Mutations in a minibinder against a flavin reductase like protein

The target was the flavin reductase like domain-containing protein of Candidatus Lokiarchaeota archaeon.

Target sequence: MFSRNFIFLNTKMYCMKKEIKPFQLAEKSIKKNLILATKLDDKVNIMTLGWKTIGTLWSKPVWIVAVKPSRFTYDMINKSKDFTLHLFSKERSDVVDLSGMASGRNTDKIKELGLTLKKSNKVNTPLIEEAEISYECRIIHTAESGNNAEHRLYFGHILAAYAEEGLLN

Starting minibinder, the first reference: MLPVKLSKEDKIFFEAALEIHSEAIKEYLSGKKKIEPEEFRFYMGLEGGVITMYVEDGEIKLEAEKNEELKFN

In silico complex, binder last:
């Protein structure tokens, strides 16, 4: 009897994300640029994230992200209560490149990249459907990164995390 | 031996990250909080690479790996 599981499993895995533990895929996420999404009022913006830390802080799983004051995201995230983080596959390096170069002030990156926003479960900022891994984070603290640092740090309590089933093998 | 070279900005971020995590590290090493060693990990993504701190066999380990896929603006 020929098994159909390989064909249907591949189809299902490309369409489905599963909830994961906050640290479950941390080694994968830390090694690549993430896409940081923010929402203020009706506007959603994305940027490419380089400096980041994940760990346990105050007995919570936390993403710590760094944003320069020169970034459009800075104005939005300082007035927001949450953010989302996303890892894209190698085949979508265009998302990392465009989100890192263009200002959200004069470019609709989400539309230009063909990204689909999806309602998040725990926070106000939406998820990006095309991402392989997504995190929902509530801002619980902010800090400066040092005396002469040009970044503000945002401490995101990880309330939920999701990954495509194919990454869970 | 750390096989990575940290930029000026990497060093600033690394020092901030260490300071932020210092209380968690002290609490774990004090033995007053029972945490499995695998639960005590801090992954830092820097321009020079990835730095990971964790506990293994009762010792703090620090590992570094070059990662030229990361982009910073």
């Amino acid at each position: 009897m020929f098994s159909r599981n390989f064909i249907f499993l591949n189809t299902k895995m490309y369409c489905m994300k599963k909830e994961i533990k906050p640290f479950q895929l941390a080694e994968k996420s830390i090694k690549k640029n993430l896409i940081l999404a923010t929402k203020l009022d009706d506007k959603v913006n994305i940027m490419t994230l380089g400096w980041k830390t994940i760990g346990t802080l105050w007995s919570k799983p936390v993403w710590i992200v760094a944003v320069k004051p020169s970034r459009f995201t800075y104005d939005m995230i300082n007035k927001s209560k949450d953010f989302t983080l996303h890892l894209f596959s190698k085949e979508r390096s265009d998302v990392v490149d465009l989100s890192g170069m263009a200002s959200g002030r004069n470019t609709d990156k989400i539309k230009e990249l063909g990204l689909t926003l999806k309602k998040s479960n725990k926070v106000n900022t939406p998820l990006i459907e095309e991402a392989e891994i997504s995190y929902e984070c509530r801002i619980i603290h902010t800090a400066e990164s040092g005396n002469n640092a040009e970044h503000r740090l945002y401490f995101g309590h990880i309330l939920a995390a999701y990954a495509e089933e194919g990454l869970l093998n | 031996m750390l096989p990575v070279k940290l930029s000026k900005e990497d060093k600033i971020f690394f020092e901030a990250a260490l300071e932020i995590h210092s209380e968690a590290i002290k609490e774990y090493l004090s033995g007053k909080k029972k945490i499995e060693p695998e639960e005590f990990r801090f992954y830092m993504g820097l321009e020079g690479g990835v730095i990971t701190m964790y506990v293994e066999d009762g010792e703090i380990k620090l590992e570094a790996e070059k990662n030229e896929e990361l982009k910073f603006n």

All structures were modelled, and whether a mutation strengthened, weakened or maintained binding was decided by computation, not by measurement.

1. A24N/N73Y was a better predicted binder than the starting design. At the binder's C terminus, N73 had hydrogen-bonded to the backbone of target G100. The larger tyrosine lay against target T48, G100 and M101 and formed hydrogen bonds to D97 and, through its backbone, K68. In the binder's helix, N24 turned a glancing contact with target T56 into a hydrogen bond to its backbone, while H21 settled against target L57. Either mutation could have supplied the gain, and both were carried into the new reference.

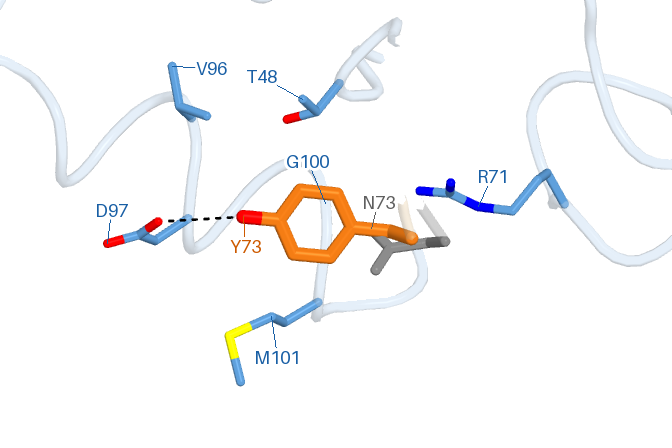
N73Y, with the old side chain in gray, the new one in orange, and target T48, R71, V96, D97, G100 and M101 in blue. Throughout, dashed lines are the polar contacts of just the one model drawn; a bond that most other predictions lack is treated as absent in the text.

2. F42M/E65K left predicted affinity about the same. Position 42, in the binder's first strand, only skimmed the target strand around I54 and G55 with either side chain. In the third strand, K65 gave up the salt bridge from E65 to target K31 and found no lasting partner, which suggested that this ion pair contributed little. The reference was unchanged.

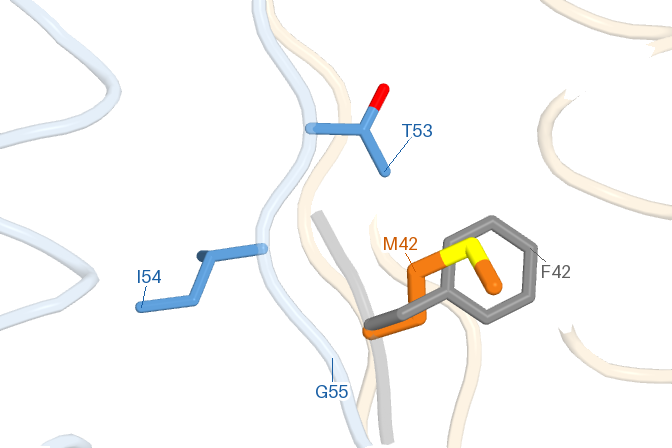
F42M beside target T53, I54 and G55.

3. A17V/L46M came out level with the reference in the prediction. Both mutations firmed up marginal contacts, V17 with target T53 and M46 with target W51, but binder N24 lost its hydrogen bond to target T56. Small nonpolar gains may have been offset elsewhere, and neither mutation was kept.

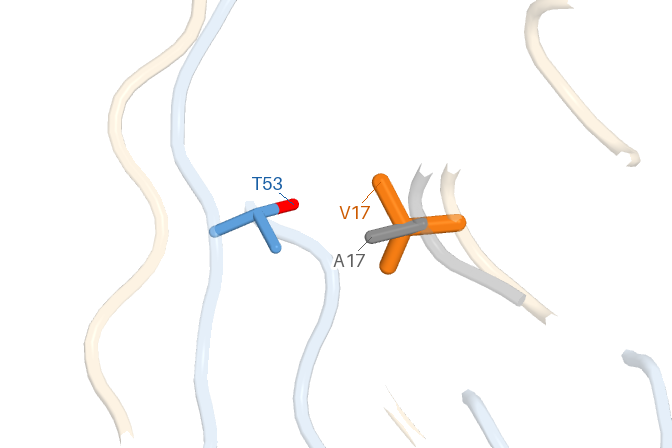
A17V and target T53.

4. H21F/L46M was predicted to bind worse and was set aside. Binder H21 had rested against target L57, whereas phenylalanine made no persistent contact, and binder E69 lost a salt bridge to target K32. M46 again met target W51. Since L46M had been tolerated in variant 3, the likelier cause was H21F, which replaced a polar ring with a larger one lacking hydrogen-bonding atoms.

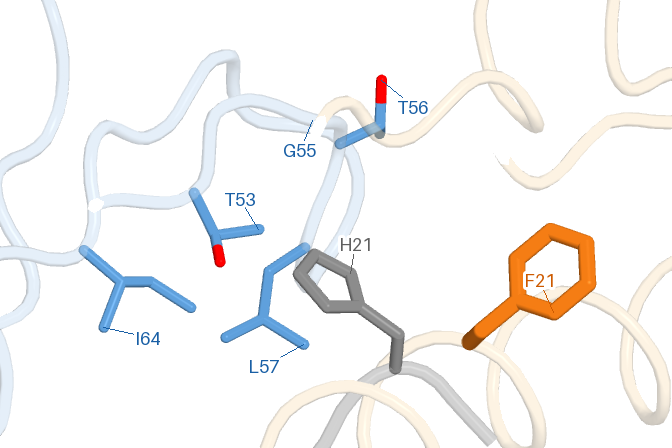
H21F with target T53, G55, T56, L57 and I64.

5. With A16K/G45A, predicted affinity was higher. Binder G45 had paired with target K52 through a backbone hydrogen bond. Alanine preserved it and added a methyl group against target I30 and K52, and its less flexible backbone may also have steadied the strand. In the helix, K16 reached target S145, which A16 had only brushed. Binder Y43 gained a backbone hydrogen bond to target T53 and binder E47 a contact with target W51, although H21 drew away from target L57. The two effects could not be separated, and both mutations joined the reference.

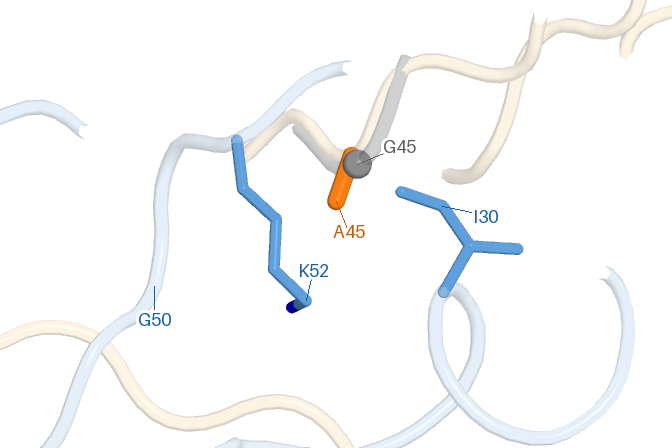
G45A among target I30, G50 and K52.

6. I12A/E47P came out behind in the prediction and was not retained. Shortening binder I12 reduced its contact with target S145 to a graze. P47 still lay against target W51, as the glutamate had, but binder E9 left that tryptophan and Y73 lost its hydrogen bond to target D97. Proline may have constrained the binder's loop unfavorably, though this pair did not isolate its effect.

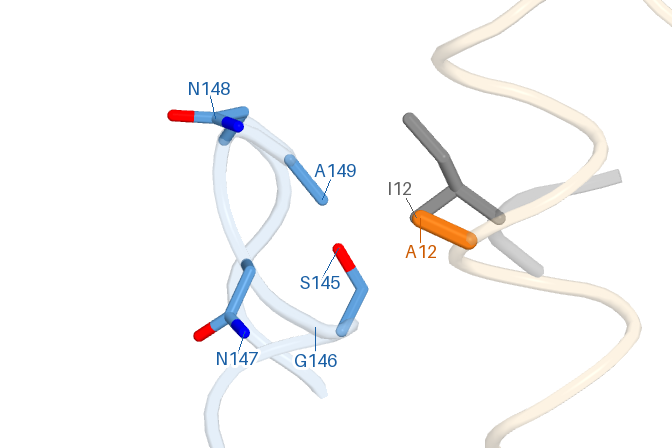
I12A alongside the target loop from S145 to A149.

7. F13R/E69R was expected to be a much weaker binder and was discarded. From the binder's helix, F13 had nestled among target W51, K52, T53 and L153. Arginine stayed against target W51 and hydrogen-bonded to H151, but abandoned the rest of that patch. Binder position 69 was peripheral before and after. The loss therefore probably arose from putting a flexible, charged side chain where a phenyl ring had covered largely nonpolar surface.

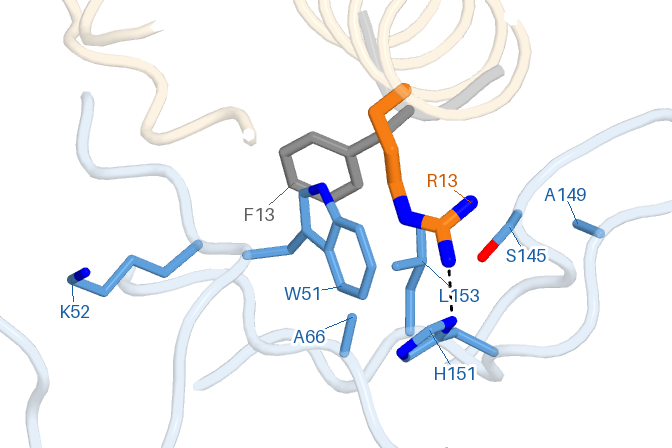
F13R with target W51, K52, A66, H151 and L153 among the surrounding residues.

8. Predicted affinity was far lower for E47D/F72L, so the reference stood. The shorter D47 scarcely reached target W51, against which E47 had lain. L72 still met target G50 and W51, but without the flat aromatic face of phenylalanine. Nearby in the binder's tail, K71 lost its salt bridge to target D97 and Y73 its backbone hydrogen bond to target K68. Both mutations altered the surroundings of the same tryptophan, and either could have loosened the fit.

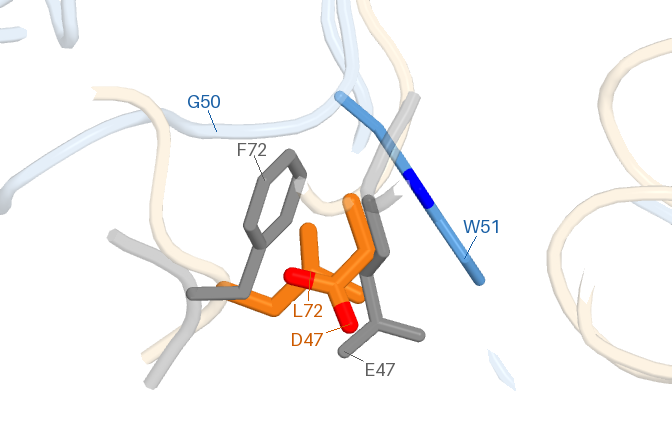
F72L and E47D with target G50 and W51.

9. A17M/K71V was predicted to bind about as well as the reference and was not adopted. M17 extended to target T53 and I64, where alanine had hardly touched T53. V71 kept the backbone hydrogen bond to target N33 but forfeited the salt bridge to target D97, and binder H21 and Y43 lost their hydrogen bonds to target T53. Either the new packing balanced these losses or none of them weighed heavily.

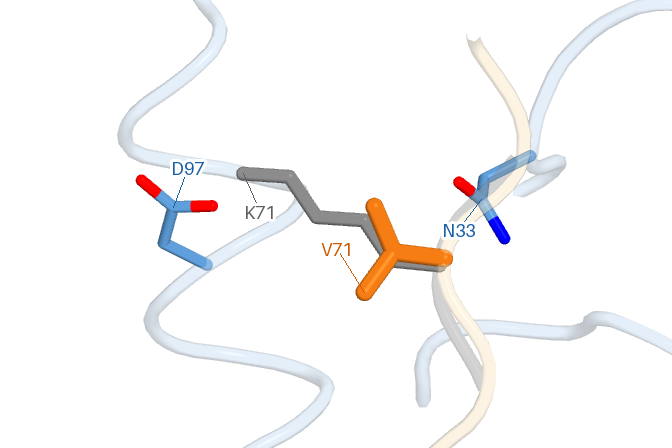
K71V near target N33 and D97.

10. I12A/A17M made no appreciable difference to predicted affinity, and the reference remained. A12 again withdrew from target S145. M17 again reached target T53 and I64, while binder I20 lost contact with I64 and the same hydrogen bonds to T53 disappeared, so methionine seemed to exchange one set of contacts for another. The tolerance of I12A here pointed toward E47P as the liability in variant 6, unless M17 masked a cost.

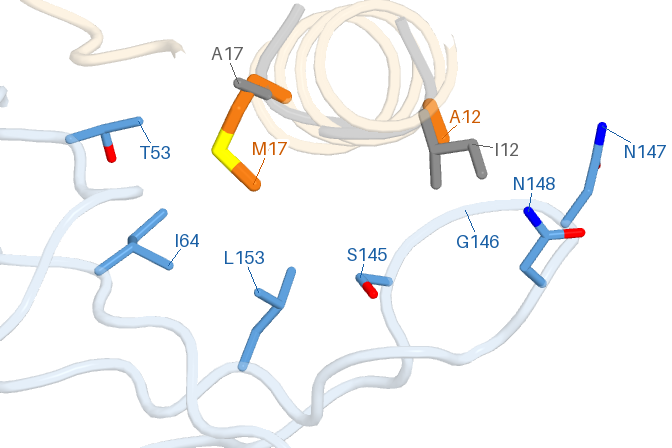
A17M and I12A with target T53, I64, L153 and the loop from S145 to N148.

11. A45V/E65Q was a far poorer predicted binder and was dropped. V45 retained alanine's contacts with target I30 and K52, including the backbone pairing. Q65 replaced the salt bridge to target K31 with a hydrogen bond, and binder D10 lost its hydrogen bond to target W51. Because even charge reversal at position 65 had been tolerated, valine was the stronger suspect. Its branched side chain may have crowded a space suited to a methyl group, although its own contacts did not reveal this.

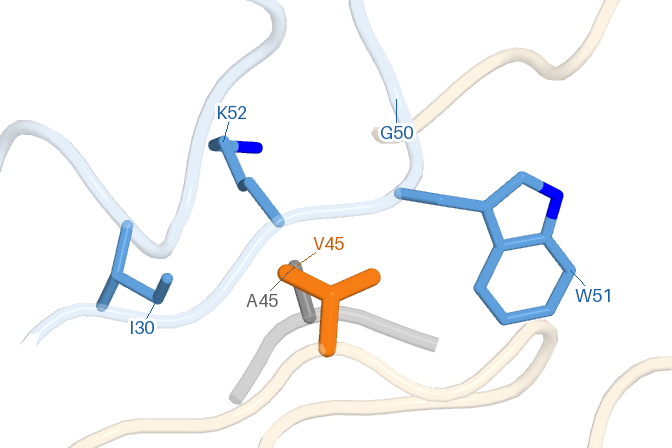
A45V among target I30, G50, W51 and K52.

12. D10L/L46H came out far behind in the prediction and was not kept. Leucine exchanged the hydrogen bond from binder D10 to target W51 for nonpolar contact, and H46 leaned on the same tryptophan, which L46 had only grazed. Along the binder's helix, E9, F13 and I20 lost contact with target W51, K52 and I64, respectively. Remodelling the site around the indole seemed to have disturbed the seating of the helix, though neither mutation could be singled out.

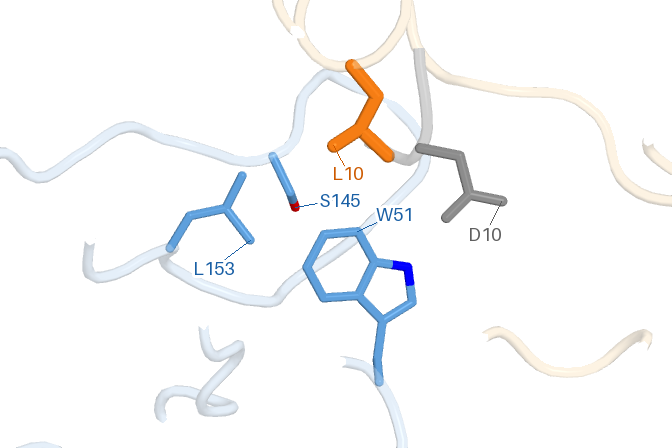
D10L with target W51, S145 and L153, the old binder superimposed on the new pose.

13. F42Y/E47I was expected to be a weaker binder, leaving the reference in place. Unlike the loosely engaged F42, tyrosine lay along target G55 and T56 and hydrogen-bonded to the T56 backbone. I47 maintained the glutamate's contact with target W51. The contacts did not explain the decline.

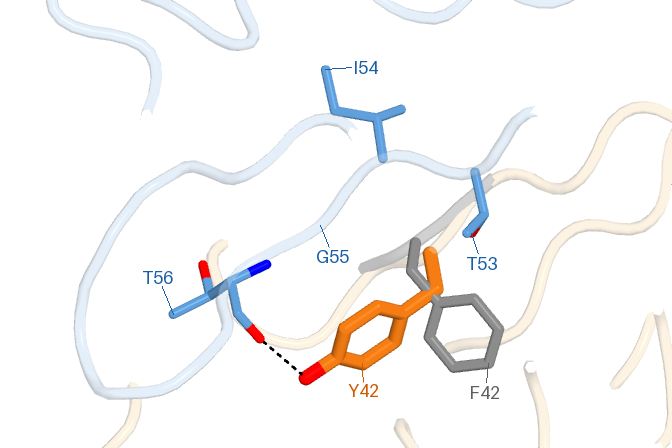
F42Y beside the target strand from T53 to T56.

14. L46F/F72Y was predicted to bind much worse and was rejected. F46, like leucine, made only marginal contact with target W51, and Y72 met target G50 and W51 as phenylalanine had. The evident loss was the contact between binder E47 and target W51. The added hydroxyl at position 72 or the added bulk at 46 may have been hard to accommodate, but the contacts accounted poorly for so large an effect.

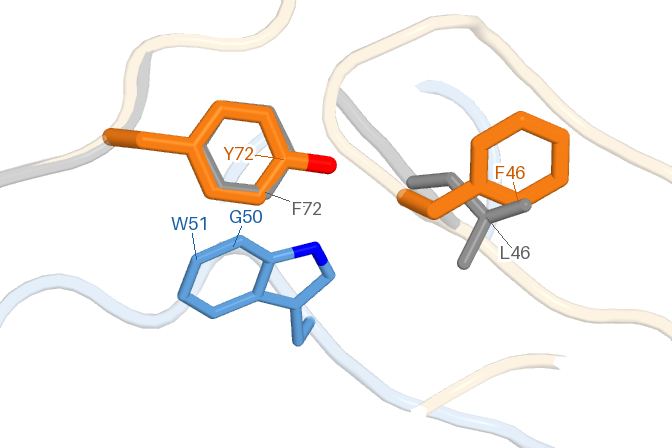
F72Y and L46F with target G50 and W51.

15. For H21T/E38N, predicted affinity was lower, and neither mutation was carried forward. Binder H21 had hydrogen-bonded to target T53, whereas the shorter threonine merely brushed target L57. The backbone bond from binder Y43 to T53 also disappeared. Binder position 38 lost only a faint contact with target F23. Together with variant 4, this suggested a preference for histidine at 21, though not simply for its hydrogen bond, which variants 9 and 10 had lost without net cost.

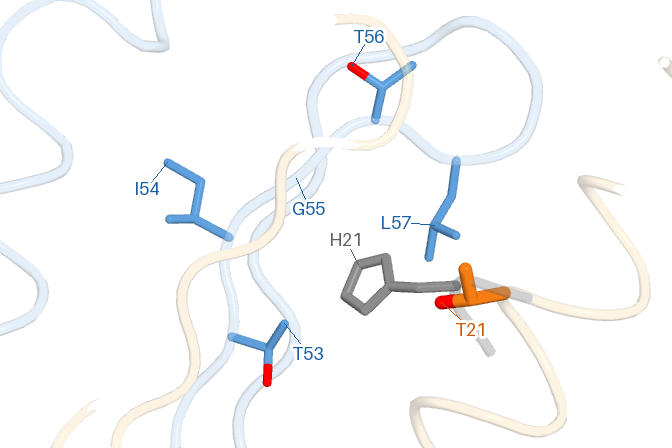
H21T and target residues T53 to L57.

16. K71I/F72A was a poorer predicted binder and did not replace the reference. I71 preserved the backbone hydrogen bond to target N33 but could not pair with target D97. A72 still touched target W51 but no longer covered G50. Binder Y73 lost its hydrogen bonds to target K68 and D97 and made one to target H151, implying a shifted tail. As valine had been tolerated at 71, removal of the F72 ring was the more plausible cause.

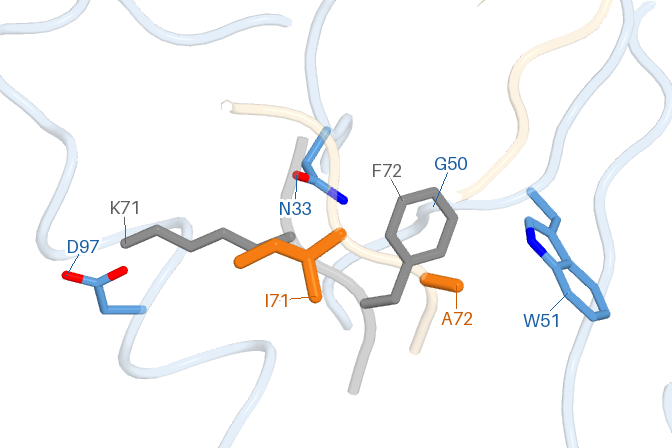
K71I and F72A with target N33, G50, W51 and D97.

17. E47D/F72Y had a much lower predicted affinity and was set aside. This time D47 both touched target W51 and hydrogen-bonded to it, while Y72 kept W51 but lost target G50. As in variant 8, binder F13 parted from target T53 and Y73 from target K68. Each mutation had already appeared in a variant with a large predicted loss, but never alone, so their shares remained uncertain.

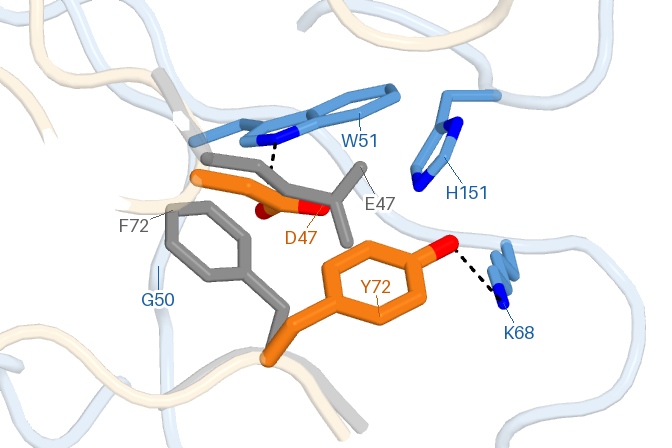
F72Y and E47D with target G50, W51, K68 and H151.

18. H21T/V50Y was expected to be a far weaker binder and was not kept. In the binder's second strand, Y50 retained valine's contacts with target I30 and K31 and added a hydrogen bond to the K31 backbone. T21 again lacked the bond to target T53, and binder Y43 and Y73 lost theirs to target T53 and D97, respectively. The decline exceeded that of variant 15, which shared H21T, suggesting that tyrosine was too bulky for this spot against the target helix.

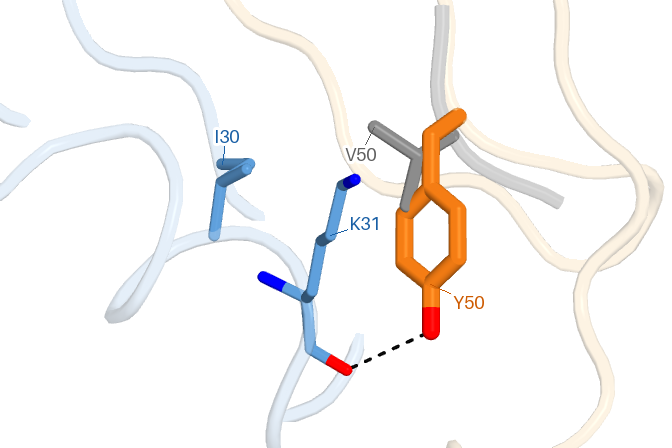
V50Y beside target I30 and K31.

The best design overall was variant 5, which carried A16K/A24N/G45A/N73Y relative to the start. It was predicted to bind better than the starting design, and its interface was modelled with confidence.

Final sequence: MLPVKLSKEDKIFFEKALEIHSENIKEYLSGKKKIEPEEFRFYMALEGGVITMYVEDGEIKLEAEKNEELKFY

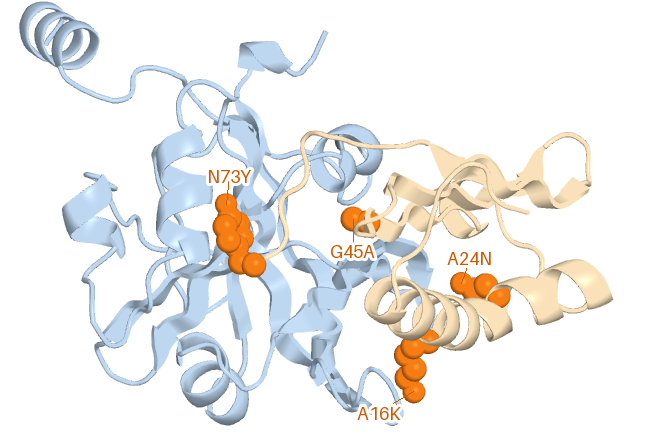
The final complex, with the target in pale blue, the binder in pale orange and the side chains that differ from the start as orange spheres.

For this target, the predictions favored a binder that paired a strand with the backbone of target K52 and I54 and surrounded target W51. On that strand, Y43 covered target A26, E27, I30 and I54, and position 45 appeared to need a small side chain, with alanine in the best design. Around the tryptophan, the favored binder residues were phenylalanines at 13 and 72, a hydrogen-bonding aspartate at 10 and a glutamate at 47. Farther along the binder's helix, nonpolar I20 met target L57, I64 and F155, while polar H21 and N24 bonded to the target strand. Compact V50 and the broad, hydrogen-bonding Y73 extended the interface. K16, N24, A45 and Y73 arrived in pairs, so their individual worth was unresolved.

The predictions disfavored variants with arginine at binder position 13, valine at 45 or tyrosine at 50, and every variant that replaced D10, H21, E47 or F72. They were more forgiving at positions 12 and 17 and at the salt bridges made by E65 and K71. An extra contact or hydrogen bond did not by itself signal higher predicted affinity, particularly when the arrangement around target W51 was disturbed.